Scientist: The target is ThiS from Bacteroidales, a small sulfur carrier in thiamine biosynthesis. The site is a face of its beta sheet, the adjoining loops and the C-terminal tail. My binder is an antibody Fv.

Target sequence: MNIKVNNKEMIVPEGSSLSQLSQTLNLPEKGVAIAVNNQMIPRQNWLDKKLAENDQIVVIKAACGG

Starting Fv: VH: QVQLQESGPGLVKPSETLSLTCTVSGGSITNFRYLWGWIRQPPGKGLEWIGSIFVVDPTSYNPSLKSRVTISVDTSKNQFSLKMNSMTAADTAVYYCARADFLITDNLDEGNPTYFAYWGQGTLVTVSS VL: QSALTQPPSVSGAPGQRVAISCTGSSANGGGLGDVHWYQQLPRTAPKLLIYGSSKRASGVPDRFSGSQSGTSASLVITGLQPEDEADYFCQSDDIRLKATVFGTGTKVTVL

Structure prediction before any mutation:
């Protein structure tokens, strides 16, 4: 299925969770926030958050410098 | 619309600790889209970043100040604060709090750059006996 | 932390074009990250003008423009107006230092 991550198109397996996406993107354990369709999803909910076709995902990773 | 206001003493004795608070209105300091920063400007001189705090950790500090600076949040009051130890005359400056916004890019490896979209009016802190 | 280098001052007559450079001290193979620009009118807080090297903040006139190439960025003011007399600062993130760095500042004088 097709999704967007920071406005870049990406194909993931159907039924993928936000937790699976975070592993694919190799995101660190700290300093990361993710929103799906403008709604922040807390890290404890990533495992249960299922992605849908054309979801708009914003990943913010702190650069530790501003 | 968001507004920021610095508060704290205008005069600090040498070797004492500066304590400043920034009160945020018109928006939540827990909003994951923003960092909250402290910047200072000695009279007639340029801007120096002190540090920024992100709600999902970590806090970042200017390496030259890190040993004596602490930034903290009080989410119940929608405030963030600066403590700076061991003040000297060289620390006399206008102190600003500011909201930093992330520049969203498709480059996830380097992290998102930040820019300071909204600033408080500033508060002068003089270090003098 | 090192400051980004800017000229101390530039000047122009009303209607003229001025340009302000911002250069980073990039060690061996490093480039200047995205550059942001601020205007500081006398006795006021800085105000965002340009972010992401070239994007104008809301309400900023299109006579202000930003660009970036290699280790250098530039703020250009065309059609210079008396109200543009101010200090201008660039800012970027230094990923290696994990720090935000401001430029040394440029005073724009309108003749």

Colleague: Numbering runs sequentially along each chain. I label binder residues heavy or light, and unlabelled ones are the target's. Every structure and every shift in binding here is computed, with no measurement to confirm it.

Scientist: Would ordering heavy p.Phe102Trp give me a better binder than I have now?

Colleague: No, a predicted equivalent. Both rings pack against Ile60 and Ala62 from CDR-H3, so the larger one finds no new partner. The starting design remains the incumbent, our best so far.

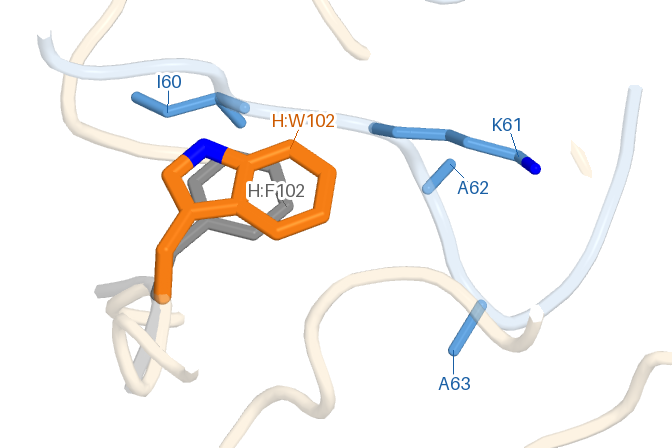
Heavy p.Phe102Trp beside target Ile60 to Ala63, with the old side chain gray, the new one orange and the target blue. Only one of the repeated predictions is pictured each time, with dashes for its possible hydrogen bonds; a bond that most other predictions lack is treated as absent in the text.

Scientist: With light p.Asp93Leu, is binding tightened or loosened?

Colleague: Seemingly neither, in the model. The CDR-L3 aspartate has no lasting contact, and leucine only grazes Ala63 and Cys64, probably burying too little surface to matter. Aspartate stays.

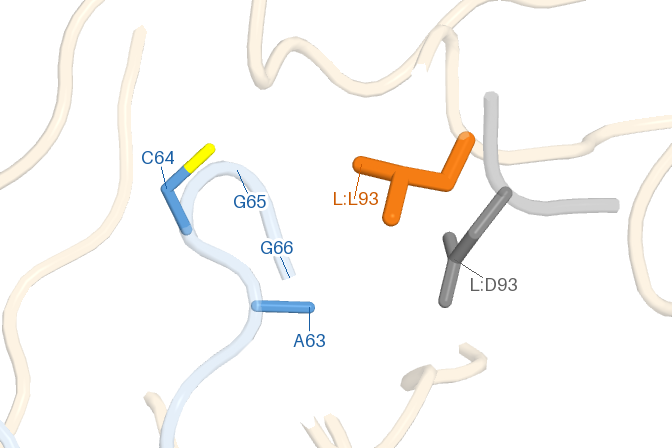
Light p.Asp93Leu beside the target's tail, Ala63 to Gly66.

Scientist: How do you rate heavy p.Thr105Ser?

Colleague: Most likely neutral for predicted binding. This CDR-H3 residue hydrogen-bonds to Asn6 through its backbone, which serine does equally well. Heavy Val56 picks up Met40, but the incumbent stands.

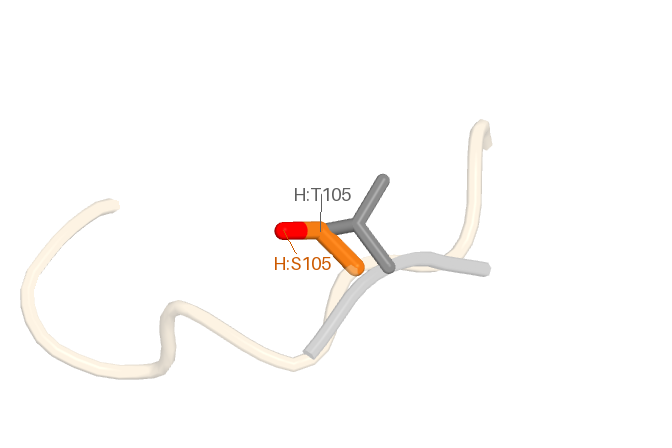
Heavy p.Thr105Ser, with no target residue near enough to draw.

Scientist: Is light p.Thr100Tyr affinity-enhancing, affinity-reducing or affinity-neutral?

Colleague: Affinity-enhancing, by prediction. Threonine makes no steady contact from CDR-L3, whereas tyrosine lies against Cys64. Light Asp93 also settles on Cys64, and heavy Val56 on Val32. The ring plausibly spans a gap and offers the cysteine's sulfur a broad surface. This variant becomes the incumbent.

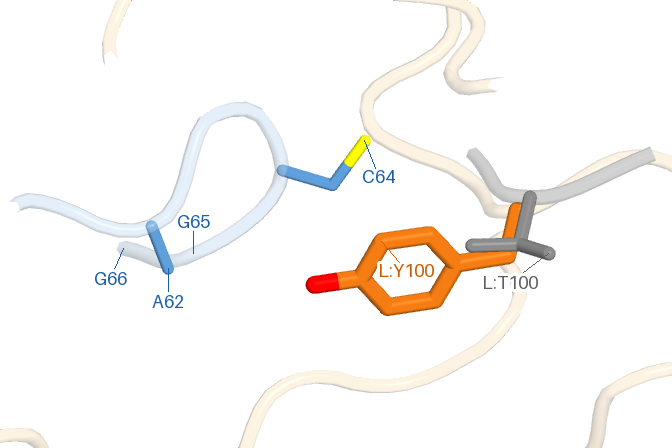
Light p.Thr100Tyr near target Ala62, Cys64, Gly65 and Gly66.

Scientist: What is the binding consequence of heavy p.Arg33Leu?

Colleague: Decline, as modelled. The CDR-H1 arginine hydrogen-bonds to Asn38, while leucine has no side-chain donor and merely brushes Ile60. A new contact between heavy Ser60 and Gly65 apparently cannot compensate, so arginine stays.

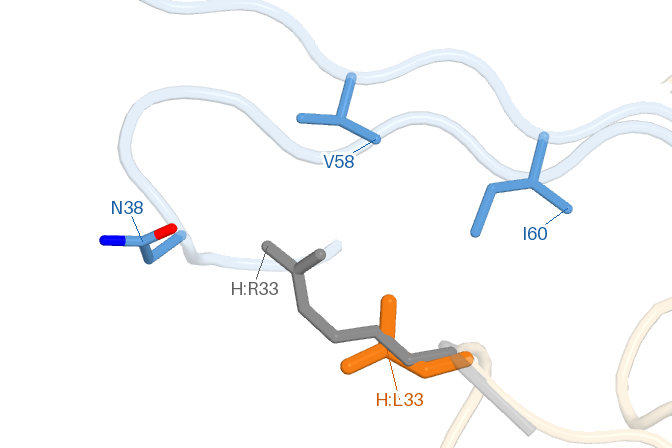
Heavy p.Arg33Leu with target Asn38, Val58 and Ile60.

Scientist: Would light p.Tyr100Lys buy me a better binder?

Colleague: No, it is expected to be worse. Lysine hardly reaches Cys64, and light Asp93 loses its packing on Ala63. A flexible, charged chain seems a poor substitute for a flat ring beside this uncharged tail. We keep tyrosine.

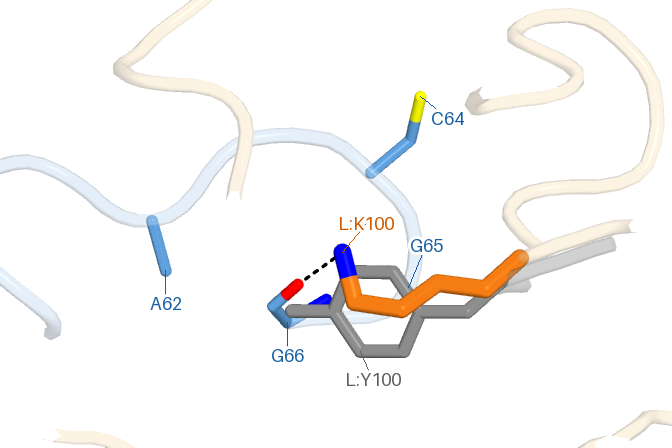
Light p.Tyr100Lys near target Ala62 and Cys64 to Gly66.

Scientist: Do heavy p.Asp57Asn, p.Ser60Arg and p.Phe102Leu together tighten or loosen binding?

Colleague: They loosen it greatly, by the look of the prediction. In CDR-H2, asparagine keeps the Gly31 contact and adds a hydrogen bond to the Val32 backbone, while arginine rests on Gly65 and Gly66, which serine only skimmed. But leucine holds Ala62 without Ile60, heavy Phe32 loses Ala33, and heavy Val56 loses Gly31 and Val32. Lost hydrophobic packing may outweigh the gains, though no single change can be blamed. None is kept.

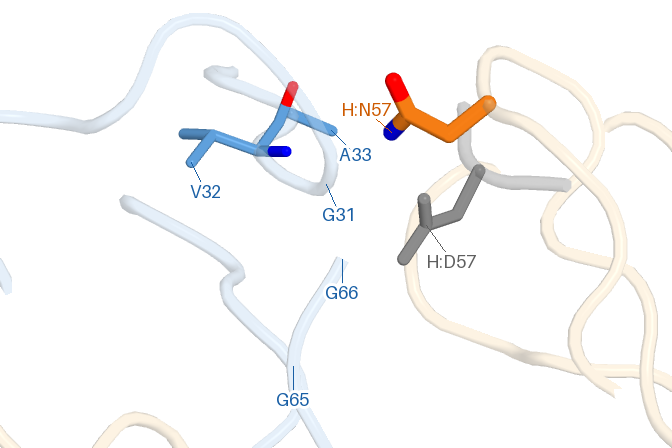
Heavy p.Asp57Asn with target Gly31 to Ala33, Gly65 and Gly66.

Scientist: What is your rating of light p.Asp94Phe?

Colleague: Neutral, most likely, on the computed result. Either residue sits in CDR-L3 at the fringe of Cys64, so the ring has little to pack against. Heavy Phe54 gains Ala62, but the incumbent holds.

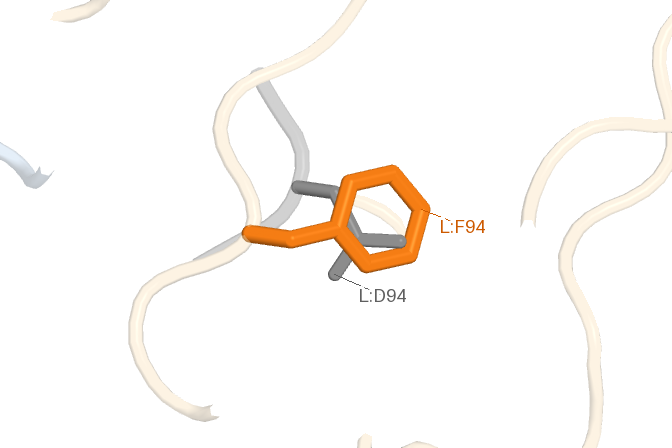
Light p.Asp94Phe, with no target residue within drawing range.

Scientist: How would you categorise heavy p.Phe32Trp, p.Phe54Tyr and p.Ser60His combined?

Colleague: As predicted to enhance affinity. In CDR-H1, tryptophan keeps Ala35, Met40 and Ile60, gives up Ala33, and reaches Asn38 and Val58. From CDR-H2, tyrosine retains Ile60 and takes over Ala33. Histidine, like serine, only skims the tail. Fuller coverage of the hydrophobic sheet may explain the gain, but credit belongs to the set, which enters the incumbent whole.

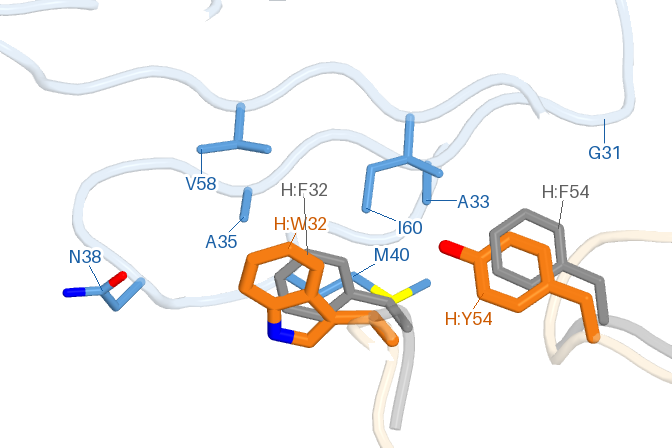
Heavy p.Phe32Trp and p.Phe54Tyr with target residues including Ala33, Ala35, Met40, Val58 and Ile60.

Scientist: A verdict on heavy p.Asp57Tyr and p.Glu110Leu with light p.Lys98Ser?

Colleague: Decline, the model predicts. Tyrosine packs on Gly31 as aspartate did. In CDR-H3, leucine just grazes Ala63, losing glutamate's faint touch on Lys61. In CDR-L3, serine turns lysine's glancing tail contact into a hydrogen bond to the Gly65 backbone. Heavy Ile104 gains Val58, but heavy Val56 slips off Gly31 and Val32, which may be the cost. The changes cannot be separated, and all are dropped.

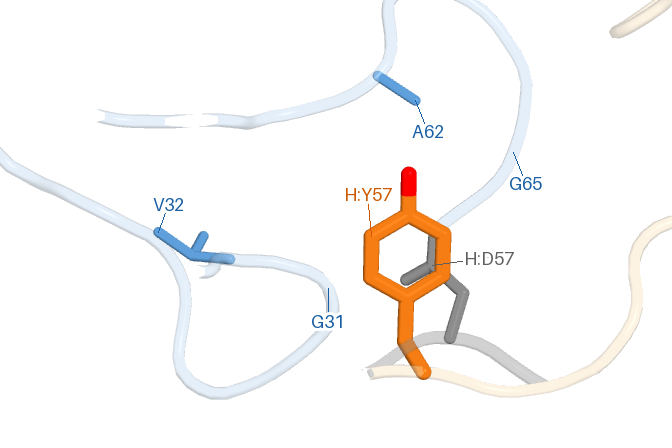
Heavy p.Asp57Tyr with target Gly31, Val32, Ala62 and Gly65.

Scientist: Would I get a better binder by ordering light p.Asp34Ala?

Colleague: No, the computed binding is equivalent. Neither residue engages the target steadily from CDR-L1, so removing the charge appears immaterial. Aspartate remains.

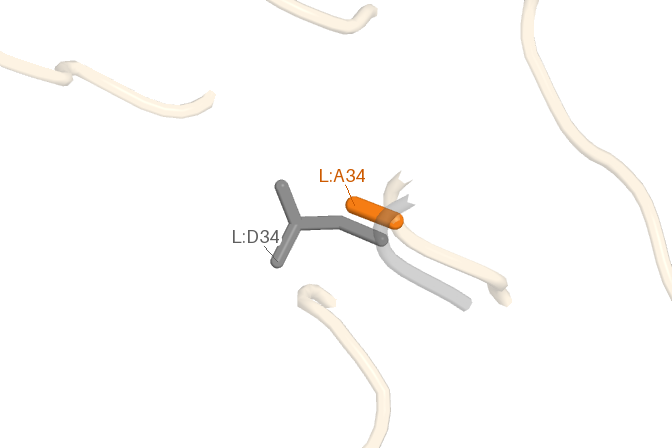
Light p.Asp34Ala, with no target residue close enough to show.

Scientist: Is binding tighter or looser with the reversion heavy p.Trp32Phe?

Colleague: Seemingly neither, as predicted. Phenylalanine lets go of Asn38 and Val58 but still covers Ala35, Met40 and Ile60. Either ring appears sufficient, so the earlier combined gain probably does not hinge on tryptophan. The incumbent keeps it nonetheless.

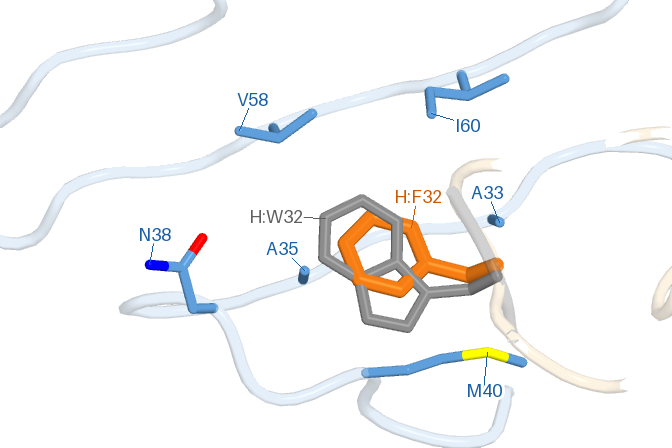
Heavy p.Trp32Phe facing target Ala33, Ala35, Asn38, Met40, Val58 and Ile60.

Scientist: Rate heavy p.Val56Thr for me.

Colleague: Most likely harmful to modelled binding. This CDR-H2 valine lies along Gly31, Val32 and Ala33. Threonine loses Gly31 and hydrogen-bonds to the Val32 backbone, while heavy Asn112 loses its backbone bond with Ala63. The shapes are similar, so perhaps the new bond does not repay stripping water from a hydroxyl. Valine stays.

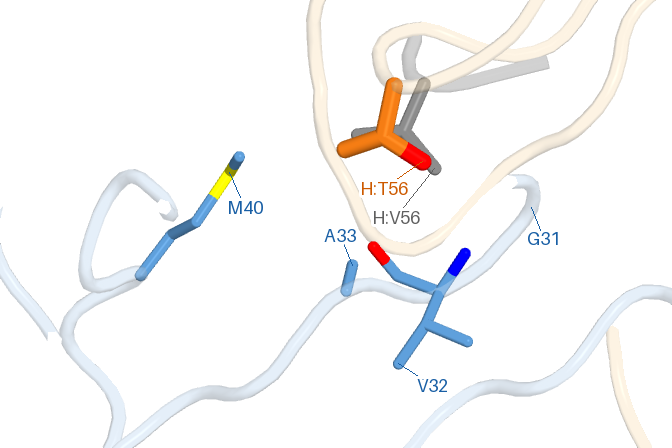
Heavy p.Val56Thr with target Gly31, Val32, Ala33 and Met40.

Scientist: Which category fits heavy p.Arg33Tyr, p.Tyr54Phe and p.Phe102Trp together?

Colleague: Strongly affinity-reducing, by prediction. The new tyrosine trades the Asn38 hydrogen bond for packing on Ile60, phenylalanine loses Ala33, and the new tryptophan keeps Ile60 and Ala62. Heavy Trp32 shifts from Asn38 and Val58 toward Ala33, and heavy Val56 leaves Gly31 as heavy Asp57 bonds to its backbone. Losing arginine is a suspect, given the leucine result, but this variant does not isolate it. The incumbent stands.

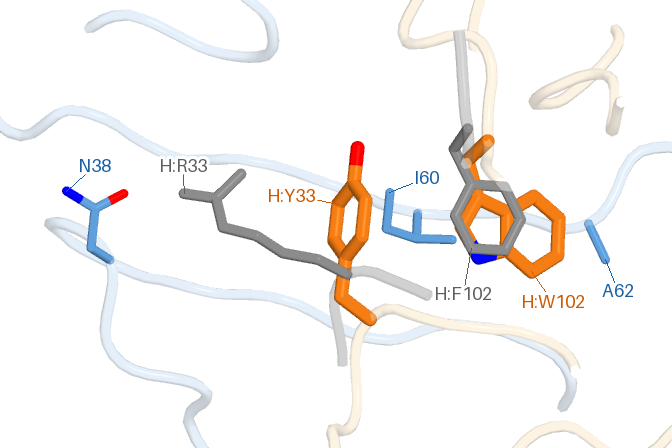
Heavy p.Phe102Trp and p.Arg33Tyr with target Asn38, Ile60 and Ala62.

Scientist: And heavy p.Asn112Gln?

Colleague: Improvement, as computed. Both residues pair backbone to backbone with Lys61 and Ala63 from CDR-H3, and both also hydrogen-bond to the Lys61 main chain. Glutamine carries the same amide on a longer arm, but the unchanged contacts do not explain the gain. It joins the incumbent.

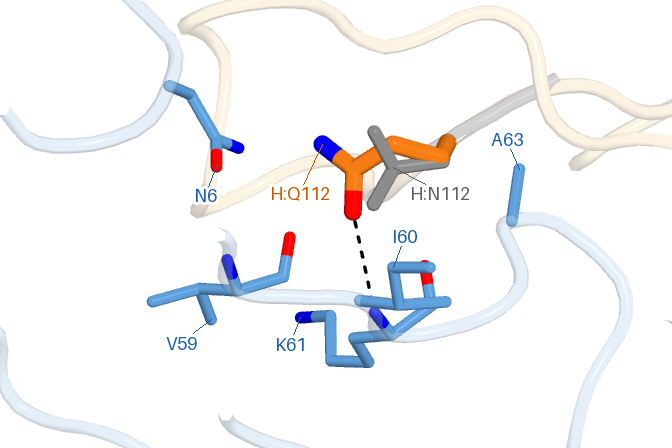
Heavy p.Asn112Gln with target Asn6, Val59 to Lys61 and Ala63.

Scientist: Would ordering heavy p.Gly111Val get me a better binder?

Colleague: No, a worse one is predicted. Glycine hardly meets Lys61 and Ala63, whereas valine presses on them and on Ala62. Heavy Val56 trades Gly31 for Met40, and heavy Asp57 and heavy Ile104 gain contacts. However, heavy Asp109 and heavy Gln112 each lose a hydrogen bond to Lys61. A branched side chain probably distorts this stretch of CDR-H3, so glycine stays.

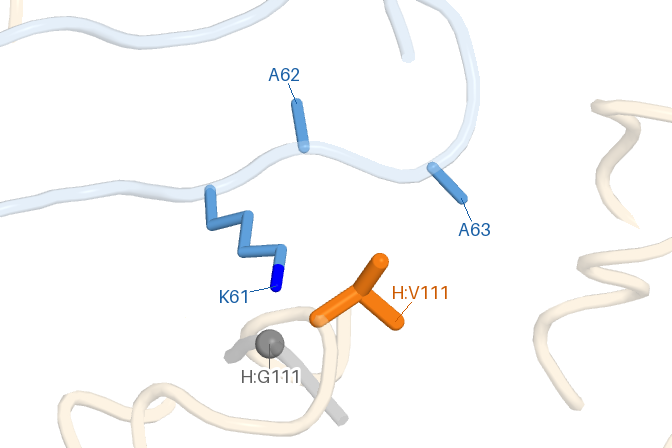
Heavy p.Gly111Val beside target Lys61, Ala62 and Ala63.

Scientist: Does light p.Tyr100Val tighten or loosen binding?

Colleague: It looks looser in the prediction. Valine still packs on Cys64, and heavy Trp49 joins it, but light Asp93 and light Lys98 lose that cysteine. Heavy Gln112 swaps a hydrogen bond to the Lys61 backbone for packing on Ile60 and Lys61. Hydrophobicity alone seems insufficient, and the ring's breadth may position the tail. Tyrosine is retained.

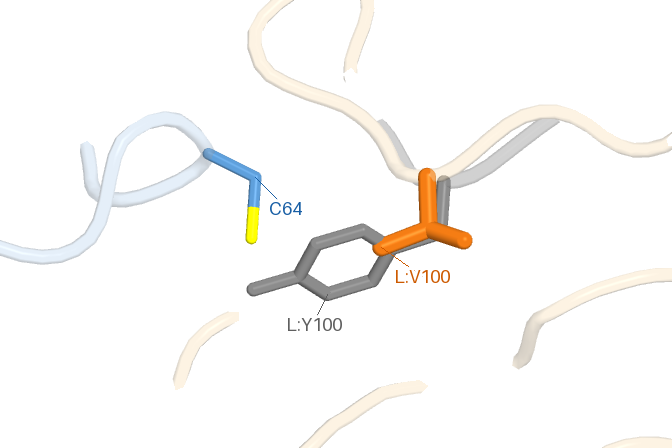
Light p.Tyr100Val next to target Cys64.

Scientist: How does heavy p.Trp32Lys rate?

Colleague: Very harmful to predicted binding. Lysine abandons the whole patch that tryptophan covers and touches only Ala33. Heavy Arg33 exchanges its Asn38 bond for packing on Met40, heavy Tyr54 loses Ile60, and heavy Val56 loses Val32, though heavy Ile104 gains Val58. A charge seems ill suited to this largely nonpolar surface, where both rings serve. Tryptophan stays.

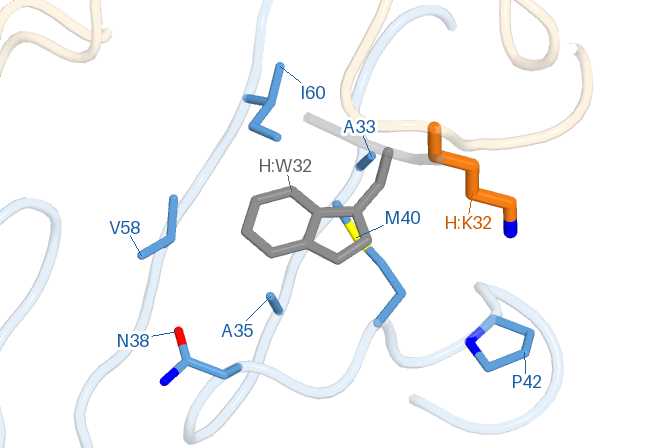
Heavy p.Trp32Lys with target residues including Ala33, Ala35, Asn38, Met40, Val58 and Ile60.

Scientist: Which design comes out best overall?

Colleague: The one carrying light p.Thr100Tyr with heavy p.Phe32Trp, p.Phe54Tyr, p.Ser60His and p.Asn112Gln. It is predicted to bind far better than the start, with a confidently modelled interface in which heavy His60 now hydrogen-bonds to the Cys64 backbone.

Final Fv: VH: QVQLQESGPGLVKPSETLSLTCTVSGGSITNWRYLWGWIRQPPGKGLEWIGSIYVVDPTHYNPSLKSRVTISVDTSKNQFSLKMNSMTAADTAVYYCARADFLITDNLDEGQPTYFAYWGQGTLVTVSS VL: QSALTQPPSVSGAPGQRVAISCTGSSANGGGLGDVHWYQQLPRTAPKLLIYGSSKRASGVPDRFSGSQSGTSASLVITGLQPEDEADYFCQSDDIRLKAYVFGTGTKVTVL

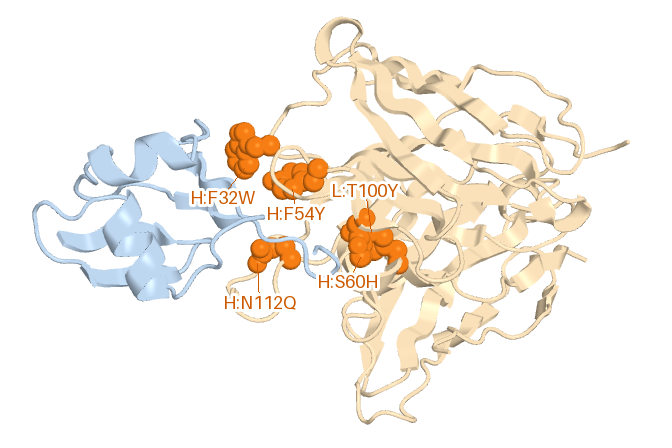
The final complex, target pale blue and binder pale orange, with side chains that differ from the start as orange spheres.

Scientist: So what does this target want from a binder?

Colleague: The predictions favor an aromatic ring at heavy 32 over Ala35, Met40 and Ile60, with further rings at heavy 54 and 102 around Ile60. They favor arginine at heavy 33 for Asn38, nonpolar valine at heavy 56 along Gly31 to Ala33, and tyrosine at light 100 against Cys64. CDR-H3 does best with glycine at heavy 111 and glutamine at heavy 112, preserving the hydrogen bonds to Lys61 and Ala63.

Hydrophobic replacements at the fringe, light 93 and 94, bring no predicted gain. The models argue against putting lysine in place of the rings at heavy 32 or light 100, shrinking the latter, making heavy 56 polar, removing the arginine or adding bulk at heavy 111.